A tryptophan lies on a strand of the WSC-domain-containing protein from Lentinus tigrinus, at a binding site it shares with a second tryptophan, two tyrosines and several leucine-rich loops. Against this surface sits a 72-residue minibinder that makes its contacts through two helices. All structures and effects on binding described here are computed, and none has been measured.

Target sequence: MRFTPLTLIALALPVYVYSFDPPTLPFGWTTWYACVVDNPSRVIVDDVITQSSNNTPAACIEHCDAQLYLWAGVEYSNECHCGIGLQPLGPPPQAPVSECDLPCSGDPNLACGGSWRIQIYLCTGLPRCGA

Starting binder: QKKKEKKIKRRLKRIMKYADKYKKKNKKFIAWYQQQKDKGQLSEEQQEEMQKYELEYEVYQRFKEKYKKILQ

Structure prediction before any mutation:
């Protein structure tokens, strides 16, 4: 009798590829566009890019908010974008959410954009966006 | 610190300049959407975009009002 145990089953582990957890956003911040096609001129006006090994939507928003930026965006896993508006004026070119598929450098369960794909957040709430 | 205060004031001035440019074009977009809505010709997607432009406009107006005394 010959028994051949399967010793390579670890290579068949399911990969979690189609779903990310929803981010928890800092108070007053809203997901404005889920996934936007970015370009070398940048969709975010006066775009200030910081690369971080701990990038998440919340960490990026806190970084931008502390500097009085109204807009934040996460792109390419480790990029935090801060700015003062969007360009060109009008709706930016949107992409399917499936194209913002790179895990955040700070949390692999969260999405942080993709190659030339940026998730856009705006400060819409109190205290920054009102009295 | 005085250096941080200068950076903040410069950033606020840039935001005000952007807000004035945005106000002119945003008002034209909202007016066009409102005309289409009055005719019953606004799609659901366009209604959502109109609402986003209205909120963006409100954000910049509130920001301008909050900081106008610091800058003027």
């Amino acid at each position: 009798m010959r028994f051949t145990p399967l010793t390579l089953i670890a290579l068949a582990l399911p990969v979690y590829v189609y779903s990310f957890d929803p981010p928890t956003l800092p108070f007053g911040w809203t997901t404005w566009y889920a996934c936007v096609v970015d370009n070398p001129s940048r969709v975010i006006v006066d775009d200030v890019i910081t690369q971080s090994s701990n990038n998440t939507p919340a960490a990026c928003i806190e970084h931008c908010d502390a500097q009085l930026y109204l807009w934040a965006g996460v792109e390419y896993s480790n990029e935090c974008h801060c700015g003062i508006g969007l360009q060109p004026l009008g709706p930016p070119p949107q992409a399917p959410v499936s194209e913002c598929d790179l895990p955040c450098s700070g949390d692999p369960n969260l999405a942080c954009g993709g190659s030339w794909r940026i998730q856009i957040y705006l400060c819409t709430g109190l205290p920054r966006c009102g009295a | 610190q005085k250096k941080k205060e200068k950076k903040i004031k410069r950033r606020l001035k840039r935001i005000m300049k952007y807000a004035d440019k945005y106000k002119k074009k945003n008002k034209k977009f909202i007016a066009w959407y409102q005309q289409q809505k009055d005719k019953g010709q606004l799609s659901e997607e366009q209604q959502e975009e109109m609402q986003k432009y209205e909120l963006e406009y409100e954000v910049y107006q509130r920001f301008k009002e909050k900081y106008k005394k610091i800058l003027q």

Each step makes one or two swaps in the incumbent, the best binder so far, and is compared with it.

## Step 1: Tyr18Trp/Lys52Trp

Tyr18, on the binder's first helix, lies against target Val45, Ile84 and Gly85 and hydrogen-bonds to the Leu86 backbone. Lys52, on the second, contacts target Trp32 and Tyr33 and bonds to the Trp32 backbone. With both replaced by tryptophan, the design is predicted to bind far more weakly. Both hydrogen bonds and the Tyr33 contact disappear, and one or both indoles may be too bulky.

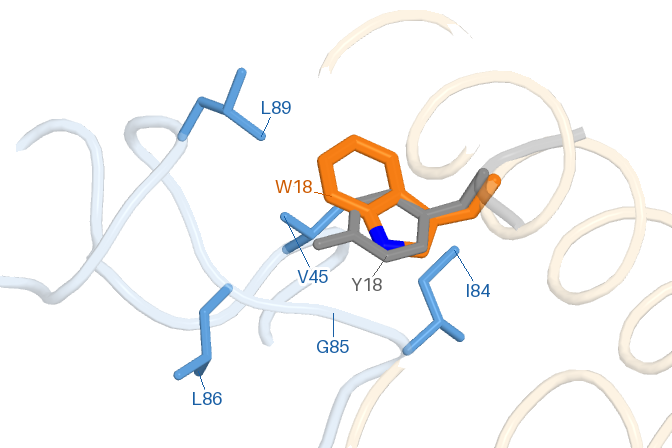
Tyr18Trp beside target Val45, Ile84 and Leu86, with the old side chain gray, the new one orange and target residues blue. Dashes in these pictures mark polar contacts in a single prediction; a bond that most other predictions lack is treated as absent in the text.

## Step 2: Tyr18Phe

This swap removes only the hydroxyl that bonds to target Leu86. The prediction is essentially unchanged. The ring stays against target Val45 and Gly85 and trades Ile84 for Leu89, suggesting that the hydrogen bond is dispensable.

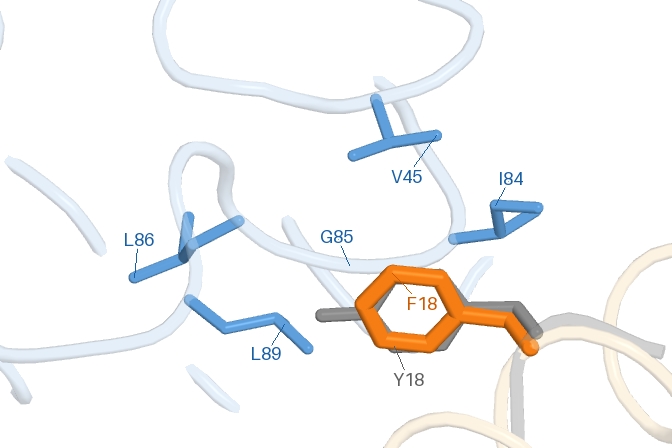
Tyr18Phe with target Val45, Gly85 and Leu89.

## Step 3: Glu56Lys/Phe63Asn

Binder Glu56 rests against target Trp32 and Trp71, hydrogen-bonding to the former, while Phe63 covers target Leu70. The pair comes out behind in the prediction. The new residues keep these neighbors but lose the bond. A positive charge may suit the site poorly, or asparagine may be too polar a cover for leucine.

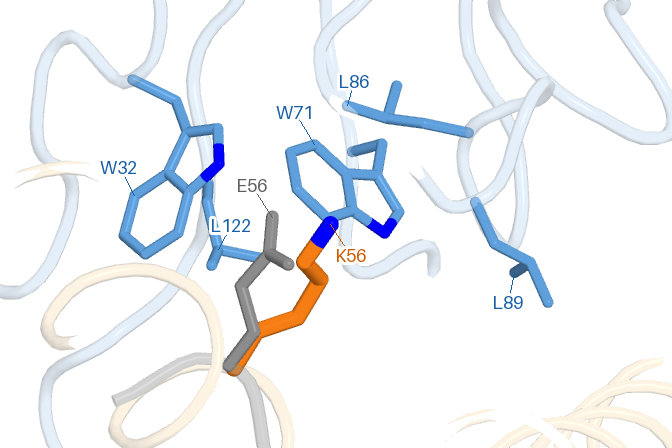
Glu56Lys with target Trp32 and Trp71.

## Step 4: Arg14Tyr/Phe63His

Binder Arg14 forms a salt bridge with target Asp46 and touches Ile84; Phe63 lies over target Leu70. This variant is expected to be a much weaker binder. Tyr14 reaches target Val45, His63 adds Cys123 and Cys129, and binder Arg10 takes over the salt bridge. However, binder Ile15 and Tyr60 lose their hold on target Ile84, which may outweigh the gains.

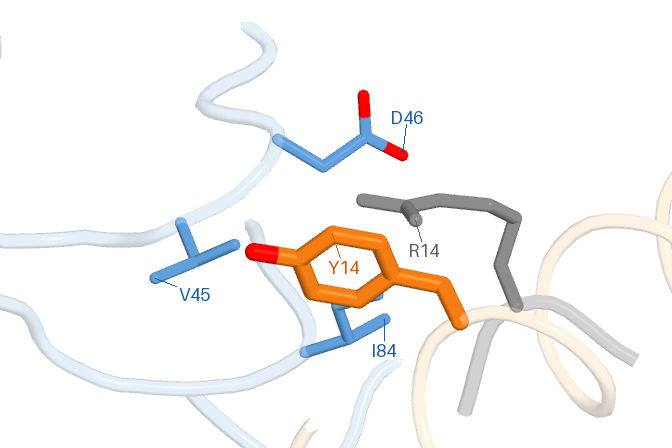
Arg14Tyr with target Val45, Asp46 and Ile84.

## Step 5: Arg14Gln/Glu56Asp

These swaps neutralize the binder's partner for target Asp46 and shorten the side chain bonded to target Trp32. Predicted binding falls sharply. The complex cannot be modelled reliably, so contacts offer no explanation.

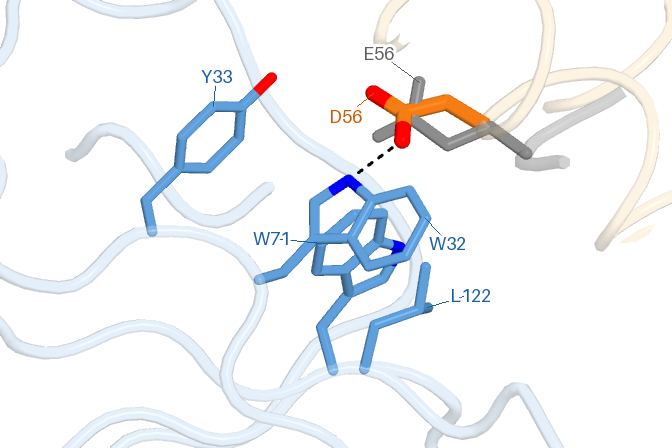
Glu56Asp with target Trp32 and Trp71.

## Step 6: Arg14Tyr/Lys52Ala

Tyrosine again replaces the arginine at target Asp46, and alanine replaces the lysine lying along target Trp32 and Tyr33. The design comes out far behind in the prediction. Ala52 only grazes Trp32, the salt bridge is gone, and binder Ile15 again leaves target Ile84. Lost cover on the aromatic pair and disturbance around Ile84 could both contribute.

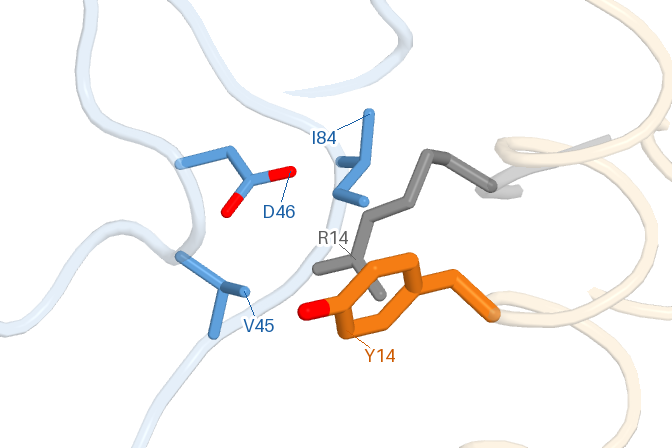
Arg14Tyr beside target Asp46 and Ile84.

## Step 7: Leu12Arg/Ile15Val

On the first helix, Leu12 meets target Leu68 and Ile15 meets target Ile84. Predicted binding stays about level. Arg12 makes little contact with Leu68, while Val15 keeps Ile84 and adds Leu70, so a loss and a gain may cancel.

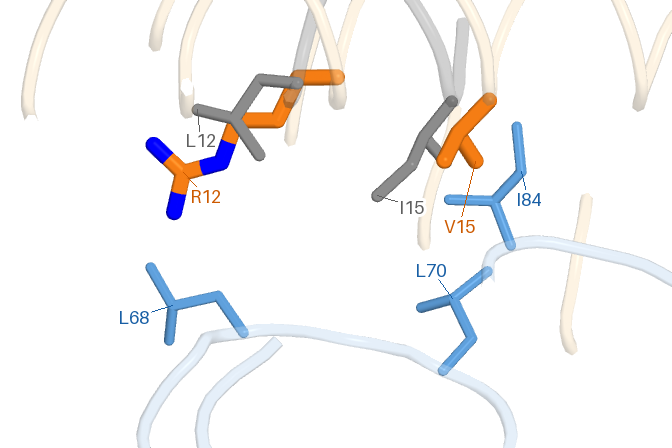
Leu12Arg/Ile15Val with target Leu68, Leu70 and Ile84.

## Step 8: Glu49Ser

Binder Glu49 leans on target Pro91. Shortening it makes no appreciable difference to the prediction. Serine finds no lasting partner, which implies that the glutamate contributes little.

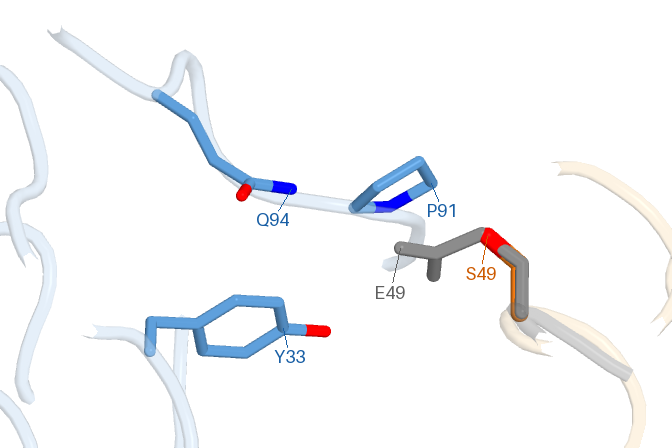
Glu49Ser near target Tyr33 and Pro91.

## Step 9: Tyr60Glu

Binder Tyr60 covers target Leu70 and hydrogen-bonds to both Trp71 and the Ile84 backbone. With glutamate here, the design is predicted to bind much more weakly. Glu60 scarcely reaches Leu70 or Trp71 and makes neither bond. This largely nonpolar patch probably needs the ring for cover and the hydroxyl for its polar groups.

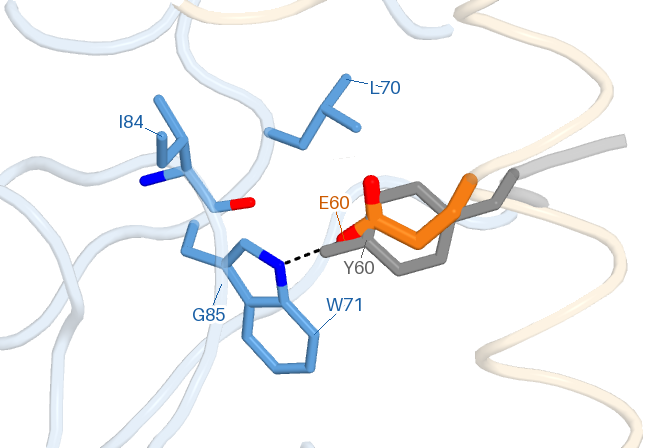
Tyr60Glu with target Leu70, Trp71 and Ile84.

## Step 10: Val59Ile/Tyr60Val

Binder Val59 touches target Thr124, next to the tyrosine that links target Leu70, Trp71 and Ile84. The result is expected to be a weaker binder. Ile59 adds target Leu122, but Val60 has no persistent contact. Given step 9, the missing tyrosine is the likelier cause.

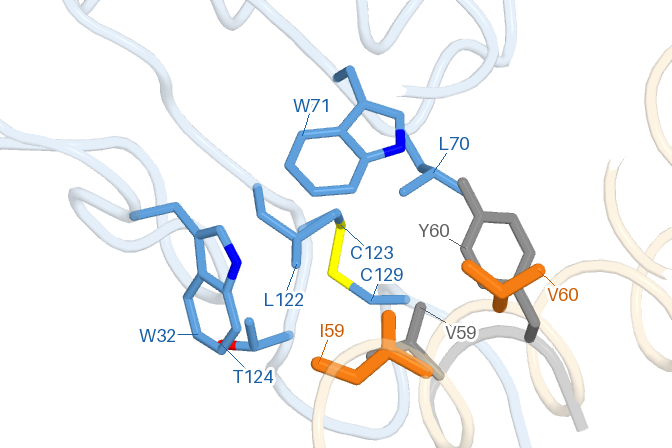
Val59Ile/Tyr60Val with target Leu70, Trp71, Leu122 and Thr124.

## Step 11: Val59Thr/Lys66Arg

Binder Val59 sits against target Thr124, and Lys66 bonds to the backbone of target Pro127. This combination falls behind in the prediction. Arg66 adds a bond to target Cys129, but Thr59 only brushes the surface and binder Tyr60 loses its bond to Ile84. Position 59 may need to stay nonpolar.

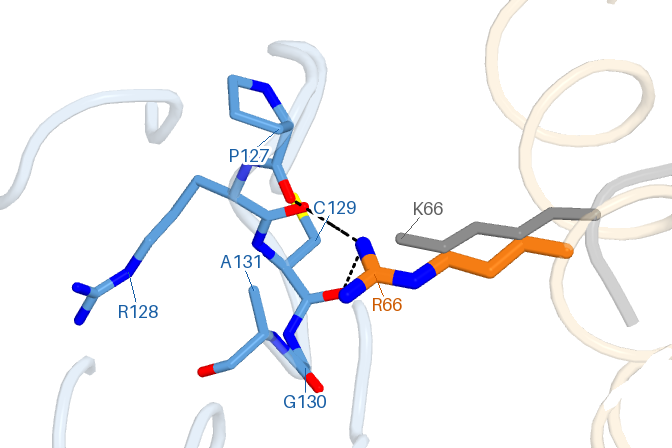
Lys66Arg with target Pro127 and Cys129.

## Step 12: Lys52Met

Methionine replaces the lysine that contacts target Trp32 and Tyr33. The two designs are predicted to bind about equally. Met52 lies along both rings without the backbone hydrogen bond, so a long, flexible chain appears to matter more than its charge.

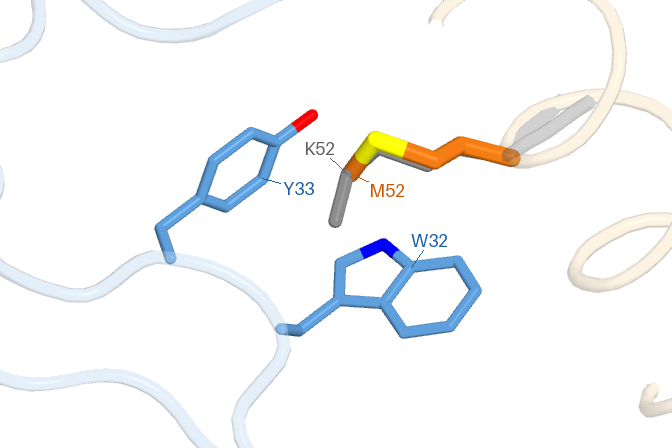
Lys52Met with target Trp32 and Tyr33.

## Step 13: Phe29Val/Glu56Met

Binder Phe29 skims target Leu89 and Gly90, and Glu56 bonds to target Trp32. The prediction hardly moves. Val29 settles against Leu89, and Met56 contacts both target tryptophans without a hydrogen bond. Nonpolar contact can apparently stand in for that bond.

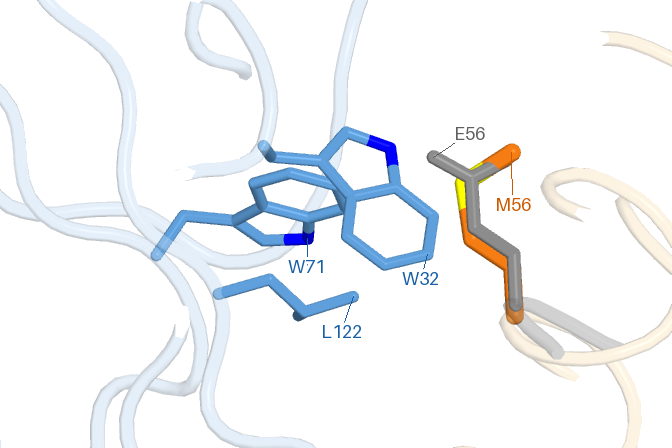
Glu56Met with target Trp32 and Trp71.

## Step 14: Glu49Gln/Leu55Ile

Binder Glu49 touches target Pro91, while Leu55 spans target Trp32 and Thr124. This design is predicted to bind more tightly and becomes the incumbent, carrying both swaps forward. Gln49 keeps Pro91 and hydrogen-bonds to target Tyr33, Ile55 retains Trp32, and binder Phe29 closes on target Gly90. The new bond may help, although neither swap is tested alone.

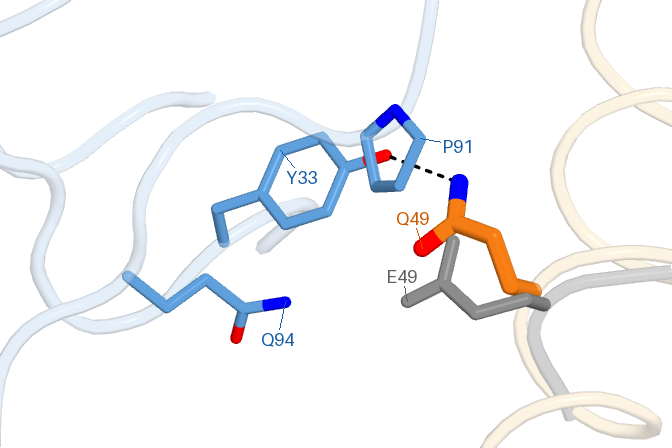
Glu49Gln with target Tyr33 and Pro91.

## Step 15: Arg62Lys

In the new incumbent, Arg62 bonds to the backbone of target Thr124 and lies against Leu126. Lysine leaves predicted binding much the same. It keeps only the Leu126 contact, so the bond seems to add little.

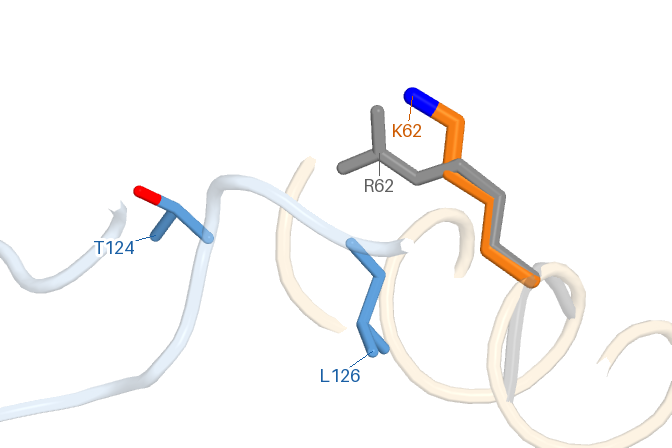
Arg62Lys with target Thr124 and Leu126.

## Step 16: Arg14Gln/Ile55Pro

Binder Arg14 engages target Asp46 and Ile84, and Ile55 rests on target Trp32. A much weaker binder is expected from these swaps. Gln14 keeps only Ile84, Pro55 hardly meets Trp32, and binder Gln49 loses its bond to Tyr33. Proline probably distorts the second helix, though the glutamine may share responsibility.

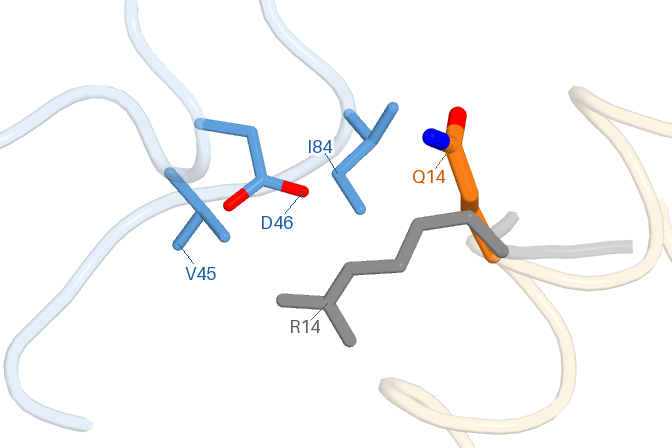
Arg14Gln with target Asp46 and Ile84.

## Step 17: Arg14Ile/Phe29Leu

Isoleucine replaces the arginine paired with target Asp46, and leucine replaces the ring now lying on target Leu89 and Gly90. The design comes out level in the prediction. Ile14 makes no sustained contact, Leu29 keeps Leu89, and binder Lys25 takes over from Tyr18 in bonding to target Leu86. The salt bridge thus appears dispensable here, and its loss alone may not explain the earlier declines.

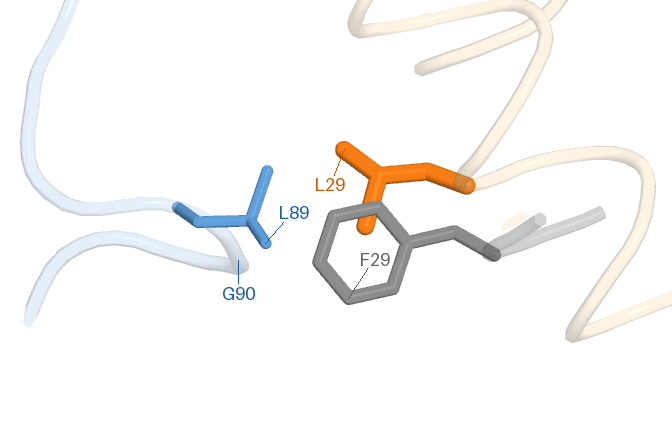
Phe29Leu with target Leu89 and Gly90.

## Step 18: Val59Ile/Arg62Ala

Binder Val59 now touches target Leu122 and Thr124, and Arg62 contacts Thr124 and Leu126. No clear change in binding is predicted. Ile59 keeps Thr124, and even Ala62 reaches Leu126. The apparent tolerance of isoleucine supports attributing the decline in step 10 to Tyr60Val.

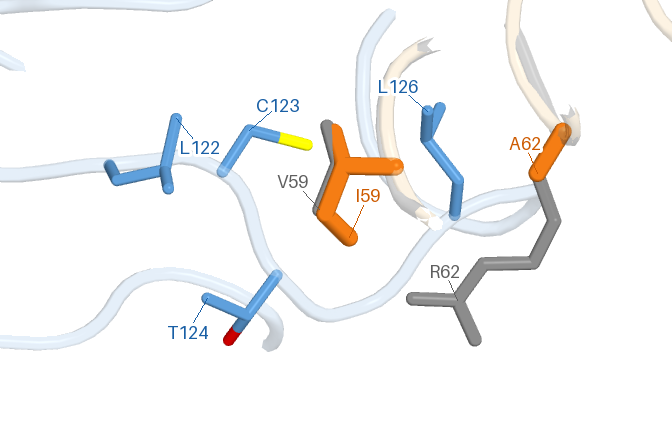
Val59Ile/Arg62Ala with target Leu122, Thr124 and Leu126.

## Step 19: Phe29Trp

Binder Phe29 lies on the target loop at Leu89 and Gly90. With tryptophan, the design comes out ahead in the prediction, and the swap is kept. Trp29 covers Gly90 and Pro91, probably because the broad indole fits well over exposed glycine backbone and a proline ring.

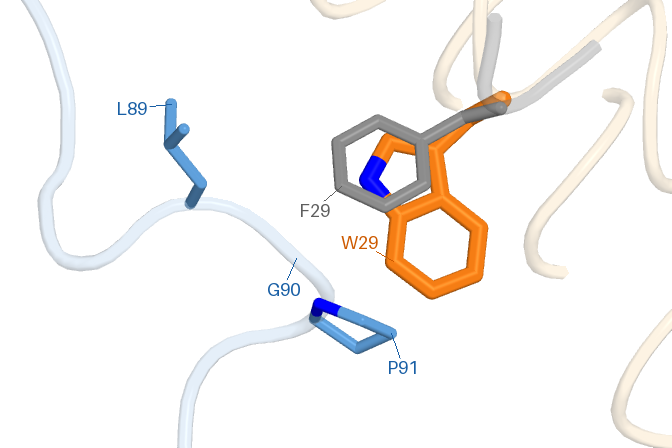
Phe29Trp with target Leu89, Gly90 and Pro91.

## The resulting design

The best design overall carries Phe29Trp/Glu49Gln/Leu55Ile. Its interface is modelled with confidence, and it is expected to be a stronger binder than the starting sequence.

Final binder: QKKKEKKIKRRLKRIMKYADKYKKKNKKWIAWYQQQKDKGQLSEEQQEQMQKYEIEYEVYQRFKEKYKKILQ

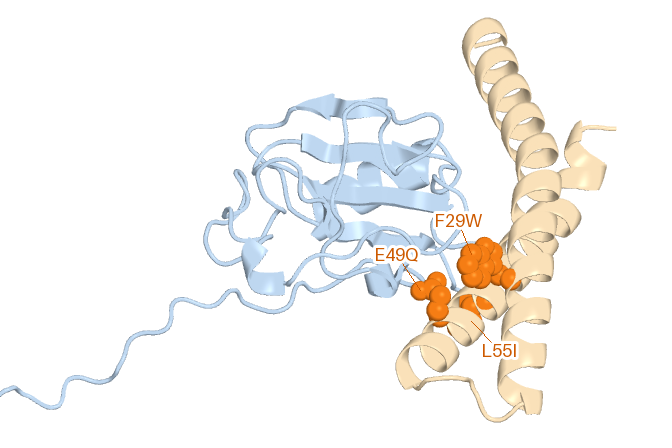
The final complex, with the target pale blue, the binder pale orange and side chains that differ from the start as orange spheres.

The predictions favor an interface built around binder Tyr60, which links target Leu70, Trp71 and Ile84, with tryptophan at binder position 29 over target Gly90 and Pro91. Target Trp32 and its aromatic neighbors suit long, flexible side chains: lysine or methionine at binder position 52, and glutamate or methionine at 56. Gln49 and Ile55 are favored as a pair. Elsewhere on the binder, tyrosine or phenylalanine serves at 18, valine or isoleucine at 59, and position 62 is permissive. Arginine is a sound choice at 14, though not essential.

The clearest thing to avoid is replacing Tyr60 with an acidic or small residue. On the less certain evidence of paired swaps, the predictions also disfavor tyrosine or glutamine at 14, tryptophan at both 18 and 52, alanine at 52, proline at 55, lysine or aspartate at 56, and polar side chains at 59 or 63.